Student: The target is an acylphosphatase from Cyclonatronum: MNKELSIATAARVKVEGRVQGVGFRYFVYRFAKRNDITGWVRNLDDGSVEAHFEGPEQKIGQIIQLCHEGPVGSNVKKVSVEEKQPTHQWDEFSFRYE

The starting binder is an antibody Fv: VH: EVQLQQSGAELVKPGASVKLSCKASGYTFGYLDMHWVKQRPGQGLEWIGLIDTDTGKTYYNEKFKTRATLTVDKSSSTAYMQLSSLTSEDSAVYYCARELFTDDDYPELVWGTGTTVTVSS VL: QIVLTQSPALMAASPGEKVTITCSVSSSINTNELHWYQQKSETSPKPWIYGTSNLASGVPIRFSGSGSGTSYSLTISSLEAEDAATYYCQQNTLTTSTFGGGTKLEIK

Predicted complex (target, then binder):
């Protein structure tokens, strides 16, 4: 079987709007677990959601697009994305609590 | 309030197929899963699989993958499980269980009351 | 394939006793993936503990969950008669799932 090489990338994302208490973290978590994305997602004290994504470049693009959409019941006002270098320090995707 | 209405009891012969239904009422989100679980009398819970109710994507326990088929009809908010080549080992209660958000990080499962399938000659 | 082994399969305890039920997992899993359900006779299972340690809605505070890696537990600090039930652990990765064999807890 011929394995395809994929380009790994990373992104730090902050999502602002009505994005807490609407299922946003699970929305992101579910996609990550099903698409080879590692990292974490958390609620911040200022009402935003922050996430770190590492994975195949195409899938990172897709999860960022999902962050712009948000789950039913949310109202996403802004998505800030900072490109990062993959550190490979996570072997899974998890919820993070402050 | 989310409620799951499961189809009525089934009495079937060995070798037949059965198709069970699970109709959701109340809120339905497109990013939520419906699980199917088997429980034989006096025995434990056995996961059959799940279906993403928005996309129709399915994931199966390997034990059931060749005989079980999960589908969804979004227009009626109804999930289906078809189980073929029935044997007496398939006599059980079959539950559907649906995700329900109560906070952001993990949904709870709301379980239906189950459908009893009896396979007898 | 991940196997969940619950211990004991059957136990009895008196009201007021501390009860611990274990769930051993065949390889290390994430704590977010481990859940517990309570099932009473002739009823559907109910969510009880999710993500190892978080109590589901309506679950009394005498229940707690803990664990990591391959070893997880559900603890009742002071058993009450209403706690008689079968308890199941579950691993759910969102692409596959499995249940433990259950622990039937009876009141002496």
């Amino acid at each position: 079987m011929n394995k395809e090489l994929s380009i790994a990338t990373a992104a730090r994302v902050k999502v602002e709007g009505r994005v807490q208490g609407v299922g946003f973290r699970y929305f992101v978590y579910r996609f990550a677990k099903r698409n080879d994305i590692t990292g974490w997602v958390r609620n911040l004290d200022d009402g935003s959601v922050e996430a770190h994504f590492e994975g195949p470049e195409q899938k990172i693009g897709q999860i960022i697009q999902l962050c712009h959409e948000g789950p039913v019941g949310s109202n996403v006002k802004k998505v800030s994305v900072e490109e990062k270098q993959p550190t490979h320090q996570w072997d899974e995707f998890s919820f993070r609590y402050e | 309030e989310v409620q799951l209405q499961q189809s009525g009891a089934e009495l079937v012969k060995p070798g037949a197929s059965v198709k069970l239904s699970c109709k959701a009422s109340g809120y339905t989100f497109g990013y939520l899963d419906m699980h199917w679980v088997k429980q034989r009398p006096g025995q434990g819970l056995e996961w059959i699989g799940l279906i993403d109710t928005d996309t129709g994507k399915t994931y199966y326990n390997e034990k059931f993958k060749t005989r079980a088929t999960l589908t969804v009809d979004k227009s009626s908010s109804t999930a289906y499980m078809q189980l073929s080549s029935l044997t007496s080992e398939d006599s059980a209660v079959y539950y559907c269980a649906r995700e329900l958000f109560t906070d952001d990080d993990y949904p709870e499962l709301v379980w239906g009351t189950g459908t009893t399938v009896t396979v007898s000659s | 394939q991940i196997v969940l082994t619950q211990s004991p399969a059957l136990m009895a305890a008196s009201p007021g006793e501390k009860v611990t039920i274990t769930c051993s997992v065949s390889s290390s899993i994430n704590t977010n993936e481990l859940h517990w359900y309570q099932q009473k006779s002739e009823t559907s299972p109910k969510p009880w503990i999710y993500g190892t340690s978080n109590l589901a809605s309506g679950v009394p505070i005498r229940f707690s969950g803990s664990g990591s890696g391959t070893s997880y537990s559900l603890t009742i600090s002071s058993l009450e008669a209403e706690d008689a039930a079968t308890y199941y652990c579950q691993q759910n990765t969102l692409t596959t799932s499995t249940f433990g064999g259950g622990t039937k807890l009876e009141i002496k």

How does it sit?

Tutor: Mostly against the target helix carrying Y26, R30 and R34. VH D33 and D52 form salt bridges with both arginines, CDR-H3 covers Y26 and reaches F95 and Y97, and VL L94 lies along the helix. Numbering runs sequentially along each chain. All structures and outcomes here are model predictions, not experimental results. The best design so far is our reference, beginning with this one.

Student: VH D33 pairs with the target's R30 and R34. What would you expect from D to E at position 33?

Tutor: Expect weaker binding. E33 keeps both salt bridges, but the pose shifts and VH D52 loses its own to those arginines. The extra methylene probably disturbs the arrangement of acids.

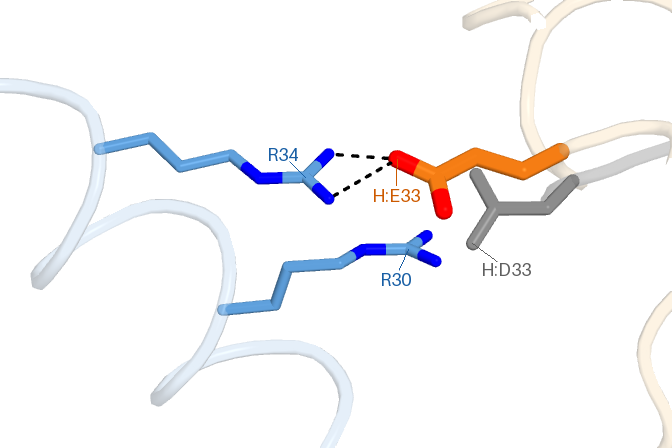
VH D to E at position 33 beside target R30 and R34, with the old binder laid onto the new pose (old side chain gray, new orange, target blue). The close-ups each come from a single predicted structure, whose polar contacts are dashed; the text goes by what most predictions agree on, which may be fewer bonds.

Student: The next mutant combines D to W at VH position 104, which hydrogen-bonds to target G21 and N43, with L to W at VL position 94, which lies along the helix. Is my colleague right that it binds more poorly?

Tutor: Yes, predicted binding is far weaker, and no reliable pose emerges. The bulky rings may not fit, but we cannot say which is responsible.

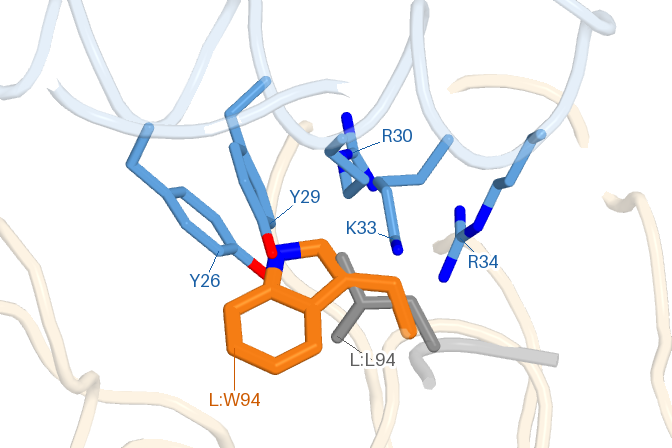
VL L to W at position 94, with target Y26, Y29, R30, K33 and R34.

Student: VH L32 only grazes target R30, while VH D33 pairs with it and R34. What do L to I at position 32 and D to F at position 33 do to affinity?

Tutor: Together they sharply reduce predicted affinity and leave the pose uncertain. Losing the acid is a plausible cause, though the pair doesn't isolate it.

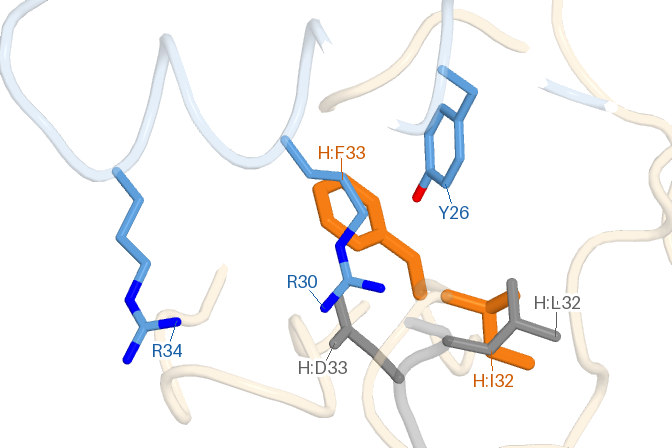
VH L to I at position 32 and D to F at position 33, with target Y26, R30 and R34.

Student: Can L to D at VH position 32 alone, at that glancing contact with R30, be regarded as beneficial?

Tutor: No, it is predicted to be detrimental. D32 gains no salt bridge, while VH Y31 loses its packing with target F27, and VH E99 with Y26. The leucine may support the loop's shape.

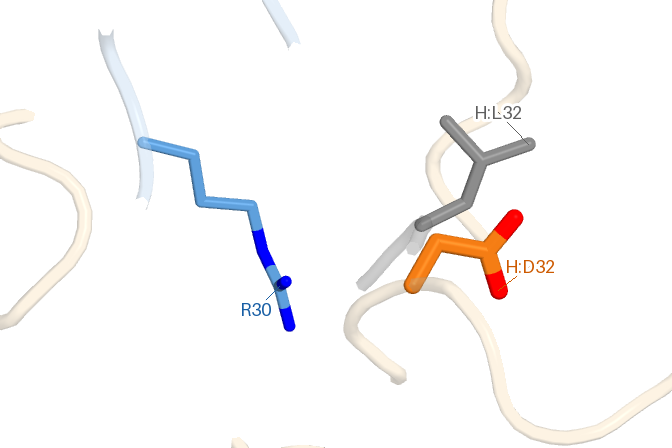
VH L to D at position 32, near target R30.

Student: VH F101 rests against target G23 and Y26, and VL T95 brushes R34. Any binding penalty from F to Y at position 101 with T to D at position 95?

Tutor: None; it's a large predicted bonus, and this mutant becomes the reference. Y101 also reaches F27 and P71, and VH Y31 gains L66 and E69, although VL E33 loses its salt bridge to K33. D95 has no steady contact here. Broader packing and another acid near a basic helix could both help, so neither substitution gets sole credit.

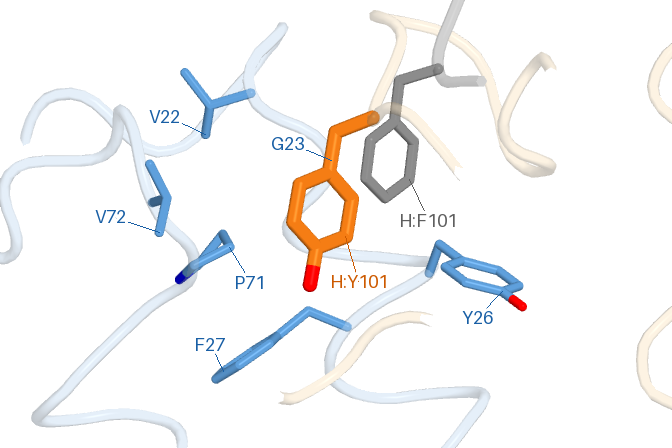
VH F to Y at position 101, with target V22, G23, Y26, F27, P71 and V72.

Student: VL L94 nestles against target Y26, Y29, R30, K33 and R34. Should I worry about L to R at position 94?

Tutor: Yes, binding is predicted to worsen greatly. The arginine loses that packing and brings its positive charge close to K33. A compact nonpolar side chain seems better suited to these rings and the aliphatic stems of the basic residues.

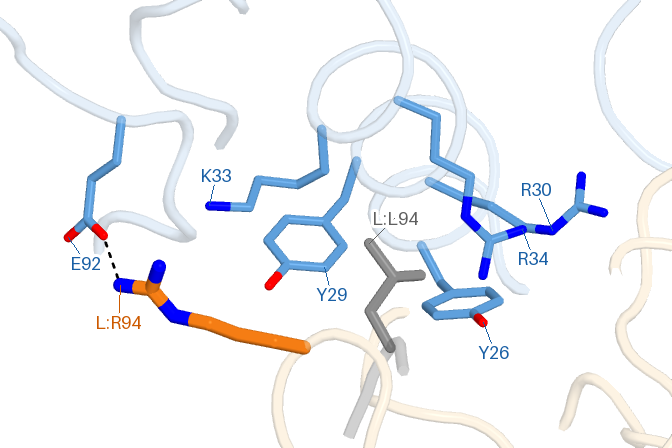
VL L to R at position 94, with target Y26, Y29, R30, K33, R34 and E92.

Student: VH P107 sits against target Y26. What would you expect from P to R at position 107?

Tutor: Expect much weaker binding. R107 still meets Y26, but VH T102 loses a backbone hydrogen bond with G23, and VH Y106 its hydrogen bond to Y29. Proline's rigidity probably helps hold CDR-H3 in shape.

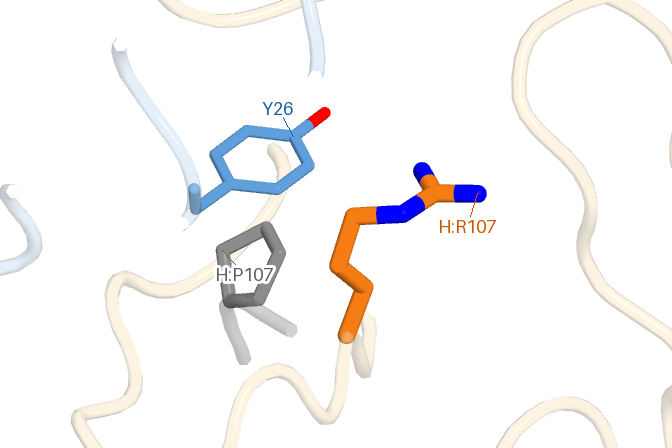
VH P to R at position 107, beside target Y26.

Student: VH Y59 makes only light contact with target R34 in this reference. My colleague thinks Y to R at position 59 binds more poorly. Is that so?

Tutor: The prediction agrees with your colleague. The new arginine sits near R34, where like charges probably repel, and CDR-H3 contacts also rearrange.

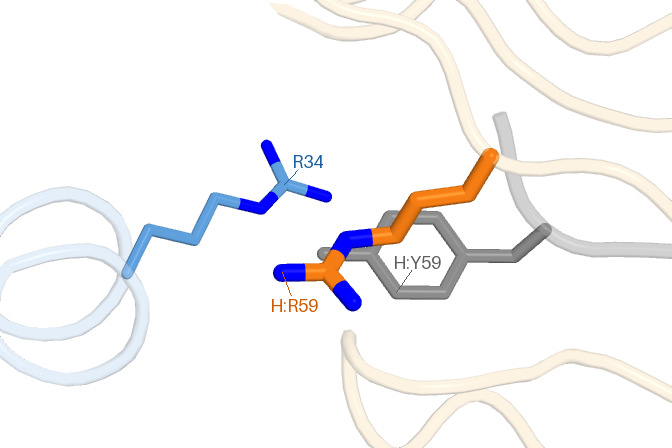
VH Y to R at position 59, near target R34.

Student: And what does Y to K at position 59, replacing the same VH tyrosine beside R34, do to affinity?

Tutor: It reduces predicted affinity too. The lysine finds no lasting partner, and a new salt bridge from VH D104 to target R25 doesn't compensate. Both mutants suggest that a cation is a poor replacement for the ring here.

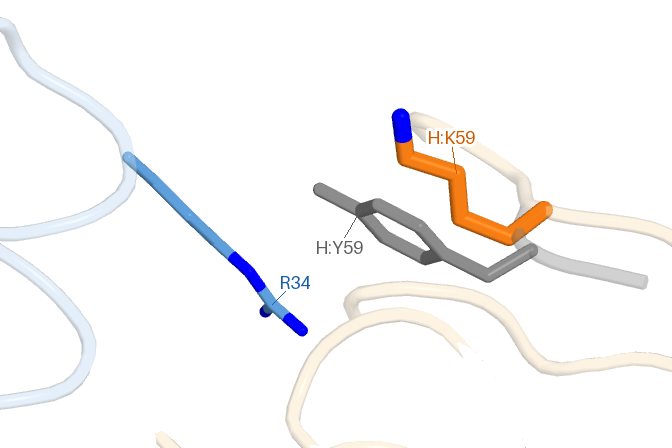
VH Y to K at position 59, near target R34.

Student: VH D33 still bridges target R30 and R34. Can D to E at position 33 be beneficial in the present reference?

Tutor: No, it is strongly detrimental in the model. E33 keeps both bridges, but VH D52 again loses R30, and VH E99 trades Y26 for R30. Length appears to matter as well as charge.

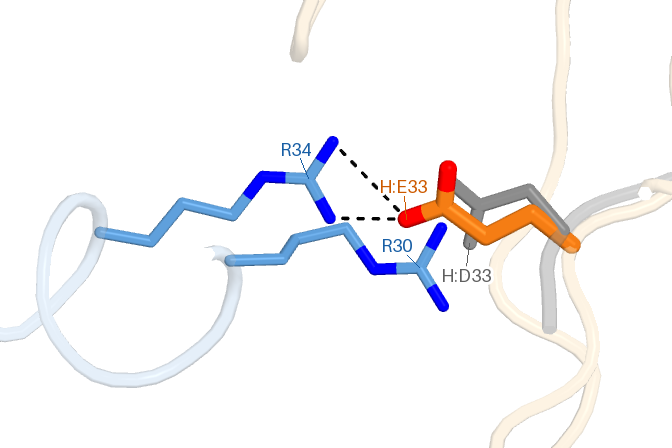
VH D to E at position 33 beside target R30 and R34, with the old binder laid onto the new pose.

Student: VH D54 lies at the fringe of target R30. Any penalty from D to S at position 54?

Tutor: Yes, a predicted penalty. Serine makes no consistent contact, VH Y31 loses its backbone hydrogen bond to R30, and VH E99 lets go of Y26. Even a loosely placed acid may help hold the binder near the arginines.

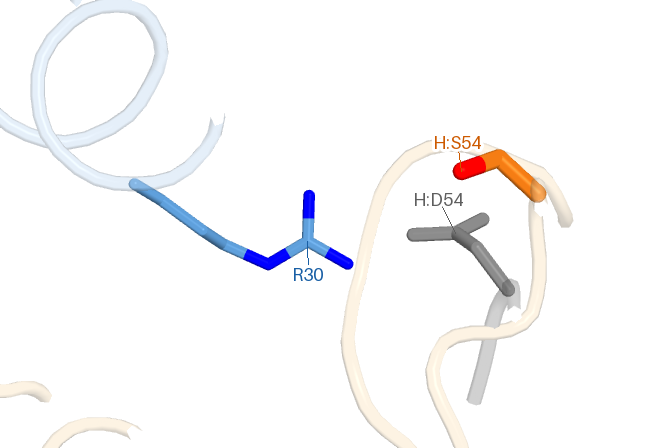
VH D to S at position 54, near target R30.

Student: Should I worry about D to Y at VH position 33, replacing the aspartate that pairs with R30 and R34?

Tutor: Yes, predicted binding is far worse, and the model cannot settle on a pose. Tyrosine removes the charge and adds bulk where a short acid seems to be needed.

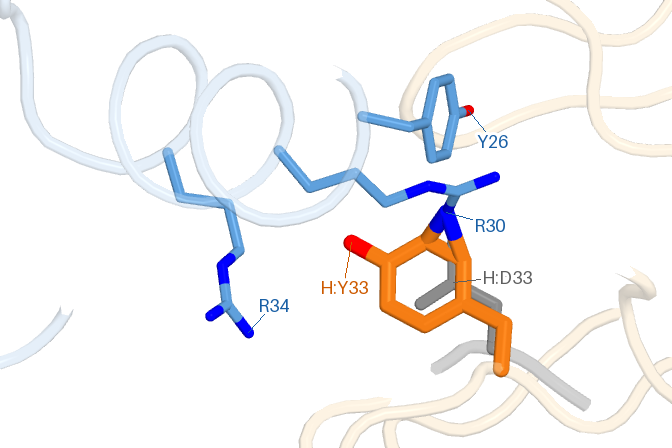
VH D to Y at position 33, with target Y26, R30 and R34.

Student: VH Y31 touches target F27 and L66, hydrogen-bonds to E69, and binds R30 through its backbone. What would you expect from Y to K at position 31?

Tutor: Expect roughly unchanged binding, so the reference stays. Lysine keeps F27 and forms a salt bridge with E69, but gives up L66 and the backbone bond. The gain and losses may cancel.

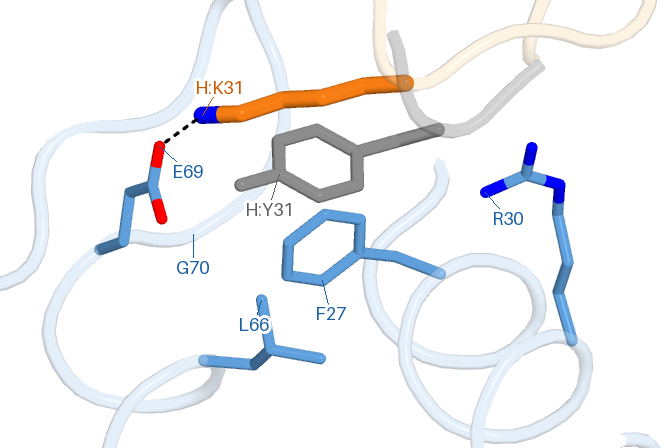
VH Y to K at position 31, with target F27, R30, L66, E69 and G70.

Student: Now take D to N at VH position 33, the partner of both arginines, with Y to F at VH position 101, which touches G23, Y26, F27 and P71. Is my colleague right to expect poorer binding?

Tutor: Yes, far poorer by prediction. N33 offers only a hydrogen bond to R30, and F101 no longer reaches F27 or P71. Both the charge and the hydroxyl may matter, but their effects aren't separated.

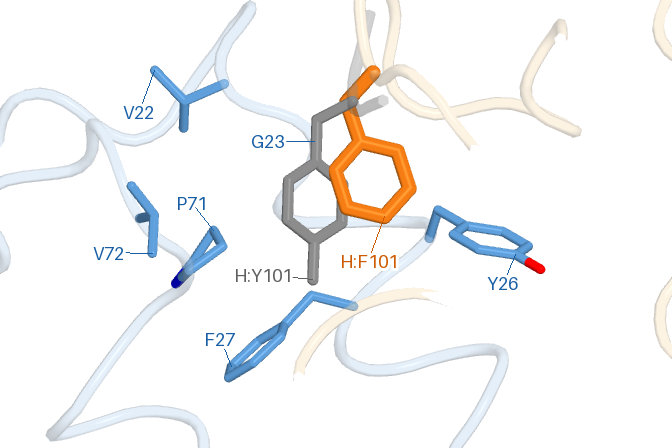
VH Y to F at position 101, with target V22, G23, Y26, F27, P71 and V72.

Student: VH Y31 lies against F27, L66 and E69, and VH D33 holds the arginines. What does Y to M at position 31 with D to Y at position 33 do to affinity?

Tutor: It lowers predicted affinity severely, leaving no trustworthy pose. Tyrosine at 33 does that alone, so we learn little about methionine.

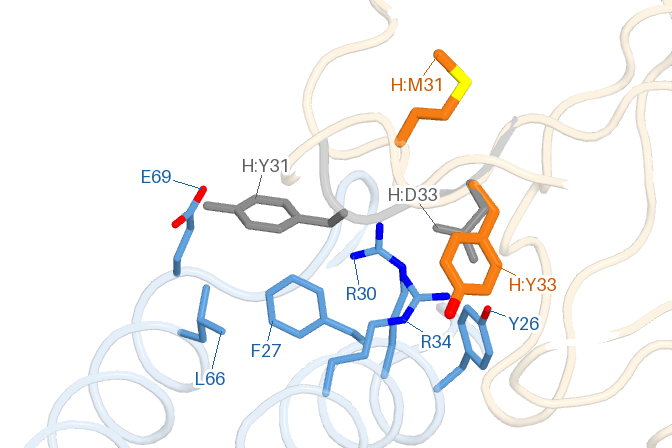
VH Y to M at position 31 and D to Y at position 33, laid onto the earlier design's pose, with target Y26, F27, R30, R34, L66 and E69.

Student: VH D54 skims target R30, while VH D105 pairs with R25, touches F95 and hydrogen-bonds to Y97. Can D to Y at position 54 with D to V at position 105 be beneficial?

Tutor: No, the pair is predicted to be very detrimental. Y54 reaches L66, but V105 loses the aspartate's partners and only brushes Y26. Removing acids from opposite a basic surface is the likely cost, though each one's share is unclear.

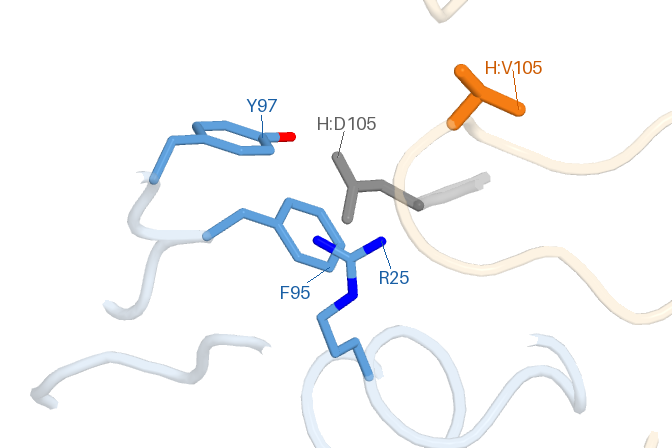
VH D to V at position 105, with target R25, F95 and Y97.

Student: Any penalty from Y to R at VH position 31, where tyrosine contacts F27, R30, L66 and E69?

Tutor: None; it's a predicted bonus, and this mutant becomes the reference. Arginine forms a salt bridge with E69 while keeping F27, L66 and the backbone bond to R30, although VL L94 loses its backbone bond to R34. Unlike lysine, it adds the charge pair while preserving the packing, which may explain the difference.

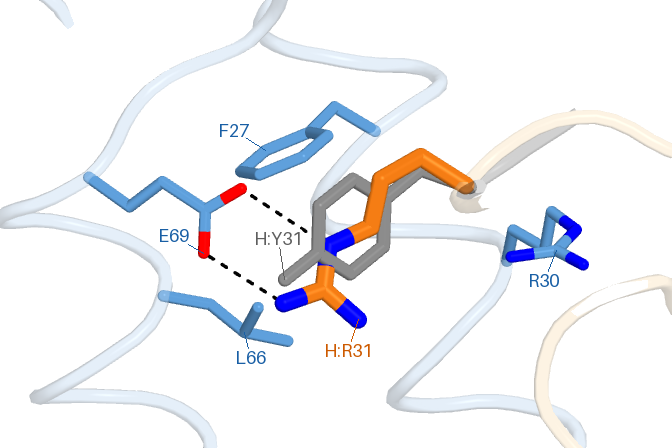
VH Y to R at position 31, with target F27, R30, L66 and E69.

Student: VH Y101 spans target G23, Y26, F27 and P71, and VH P107 rests on Y26. Should I worry about Y to S at position 101 with P to L at position 107?

Tutor: Yes, binding is predicted to worsen greatly. Serine hardly reaches G23 and Y26. Leucine keeps Y26, but VH T102 loses its backbone bond with G23. Lost aromatic packing, a looser loop or both could be responsible.

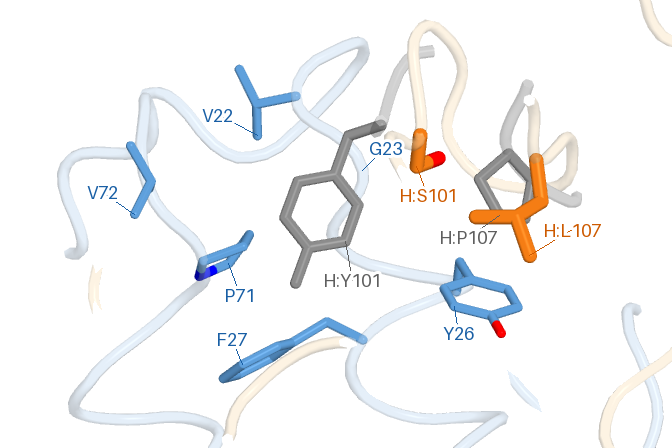
VH Y to S at position 101 and P to L at position 107, with target V22, G23, Y26, F27, P71 and V72.

Student: Which design comes out best?

Tutor: The one carrying Y to R at VH position 31, F to Y at VH position 101 and T to D at VL position 95: VH: EVQLQQSGAELVKPGASVKLSCKASGYTFGRLDMHWVKQRPGQGLEWIGLIDTDTGKTYYNEKFKTRATLTVDKSSSTAYMQLSSLTSEDSAVYYCARELYTDDDYPELVWGTGTTVTVSS VL: QIVLTQSPALMAASPGEKVTITCSVSSSINTNELHWYQQKSETSPKPWIYGTSNLASGVPIRFSGSGSGTSYSLTISSLEAEDAATYYCQQNTLDTSTFGGGTKLEIK

Its predicted binding is far stronger than the starting design's, and its interface is confidently modelled. In this complex, VL D95 forms a salt bridge with target R34, and VH D54 with R30.

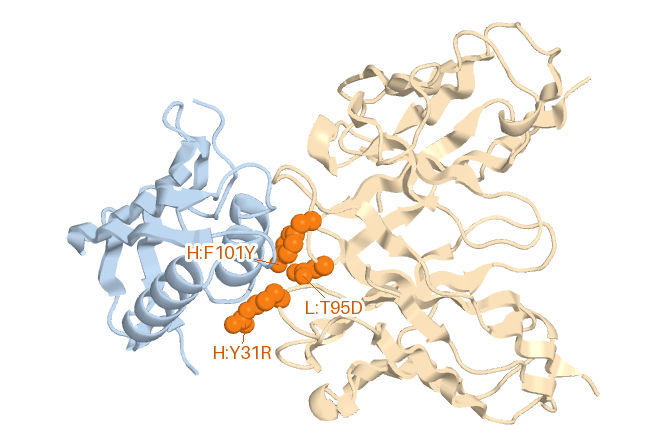
The whole final complex, with the target pale blue, the binder pale orange and side chains that differ from the start as orange spheres.

Student: So what does this target want from a binder?

Tutor: The predictions favor acids facing its arginines, above all the short aspartate at VH 33, supported by VH D52 and D54, and probably by VL D95 and by VH D105 opposite R25. Around target Y26 they favor close packing from tyrosine at VH 101, proline at VH 107 and leucine at VL 94. At VH 31 they favor arginine, which can pair with target E69 while lying against F27 and L66.

They disfavor positive charge at VH 59, VH 107 and VL 94, a longer acid or a ring at VH 33, and aspartate in place of VH L32. Charge appears to help where it meets a specific partner and leaves the neighbouring contacts largely intact.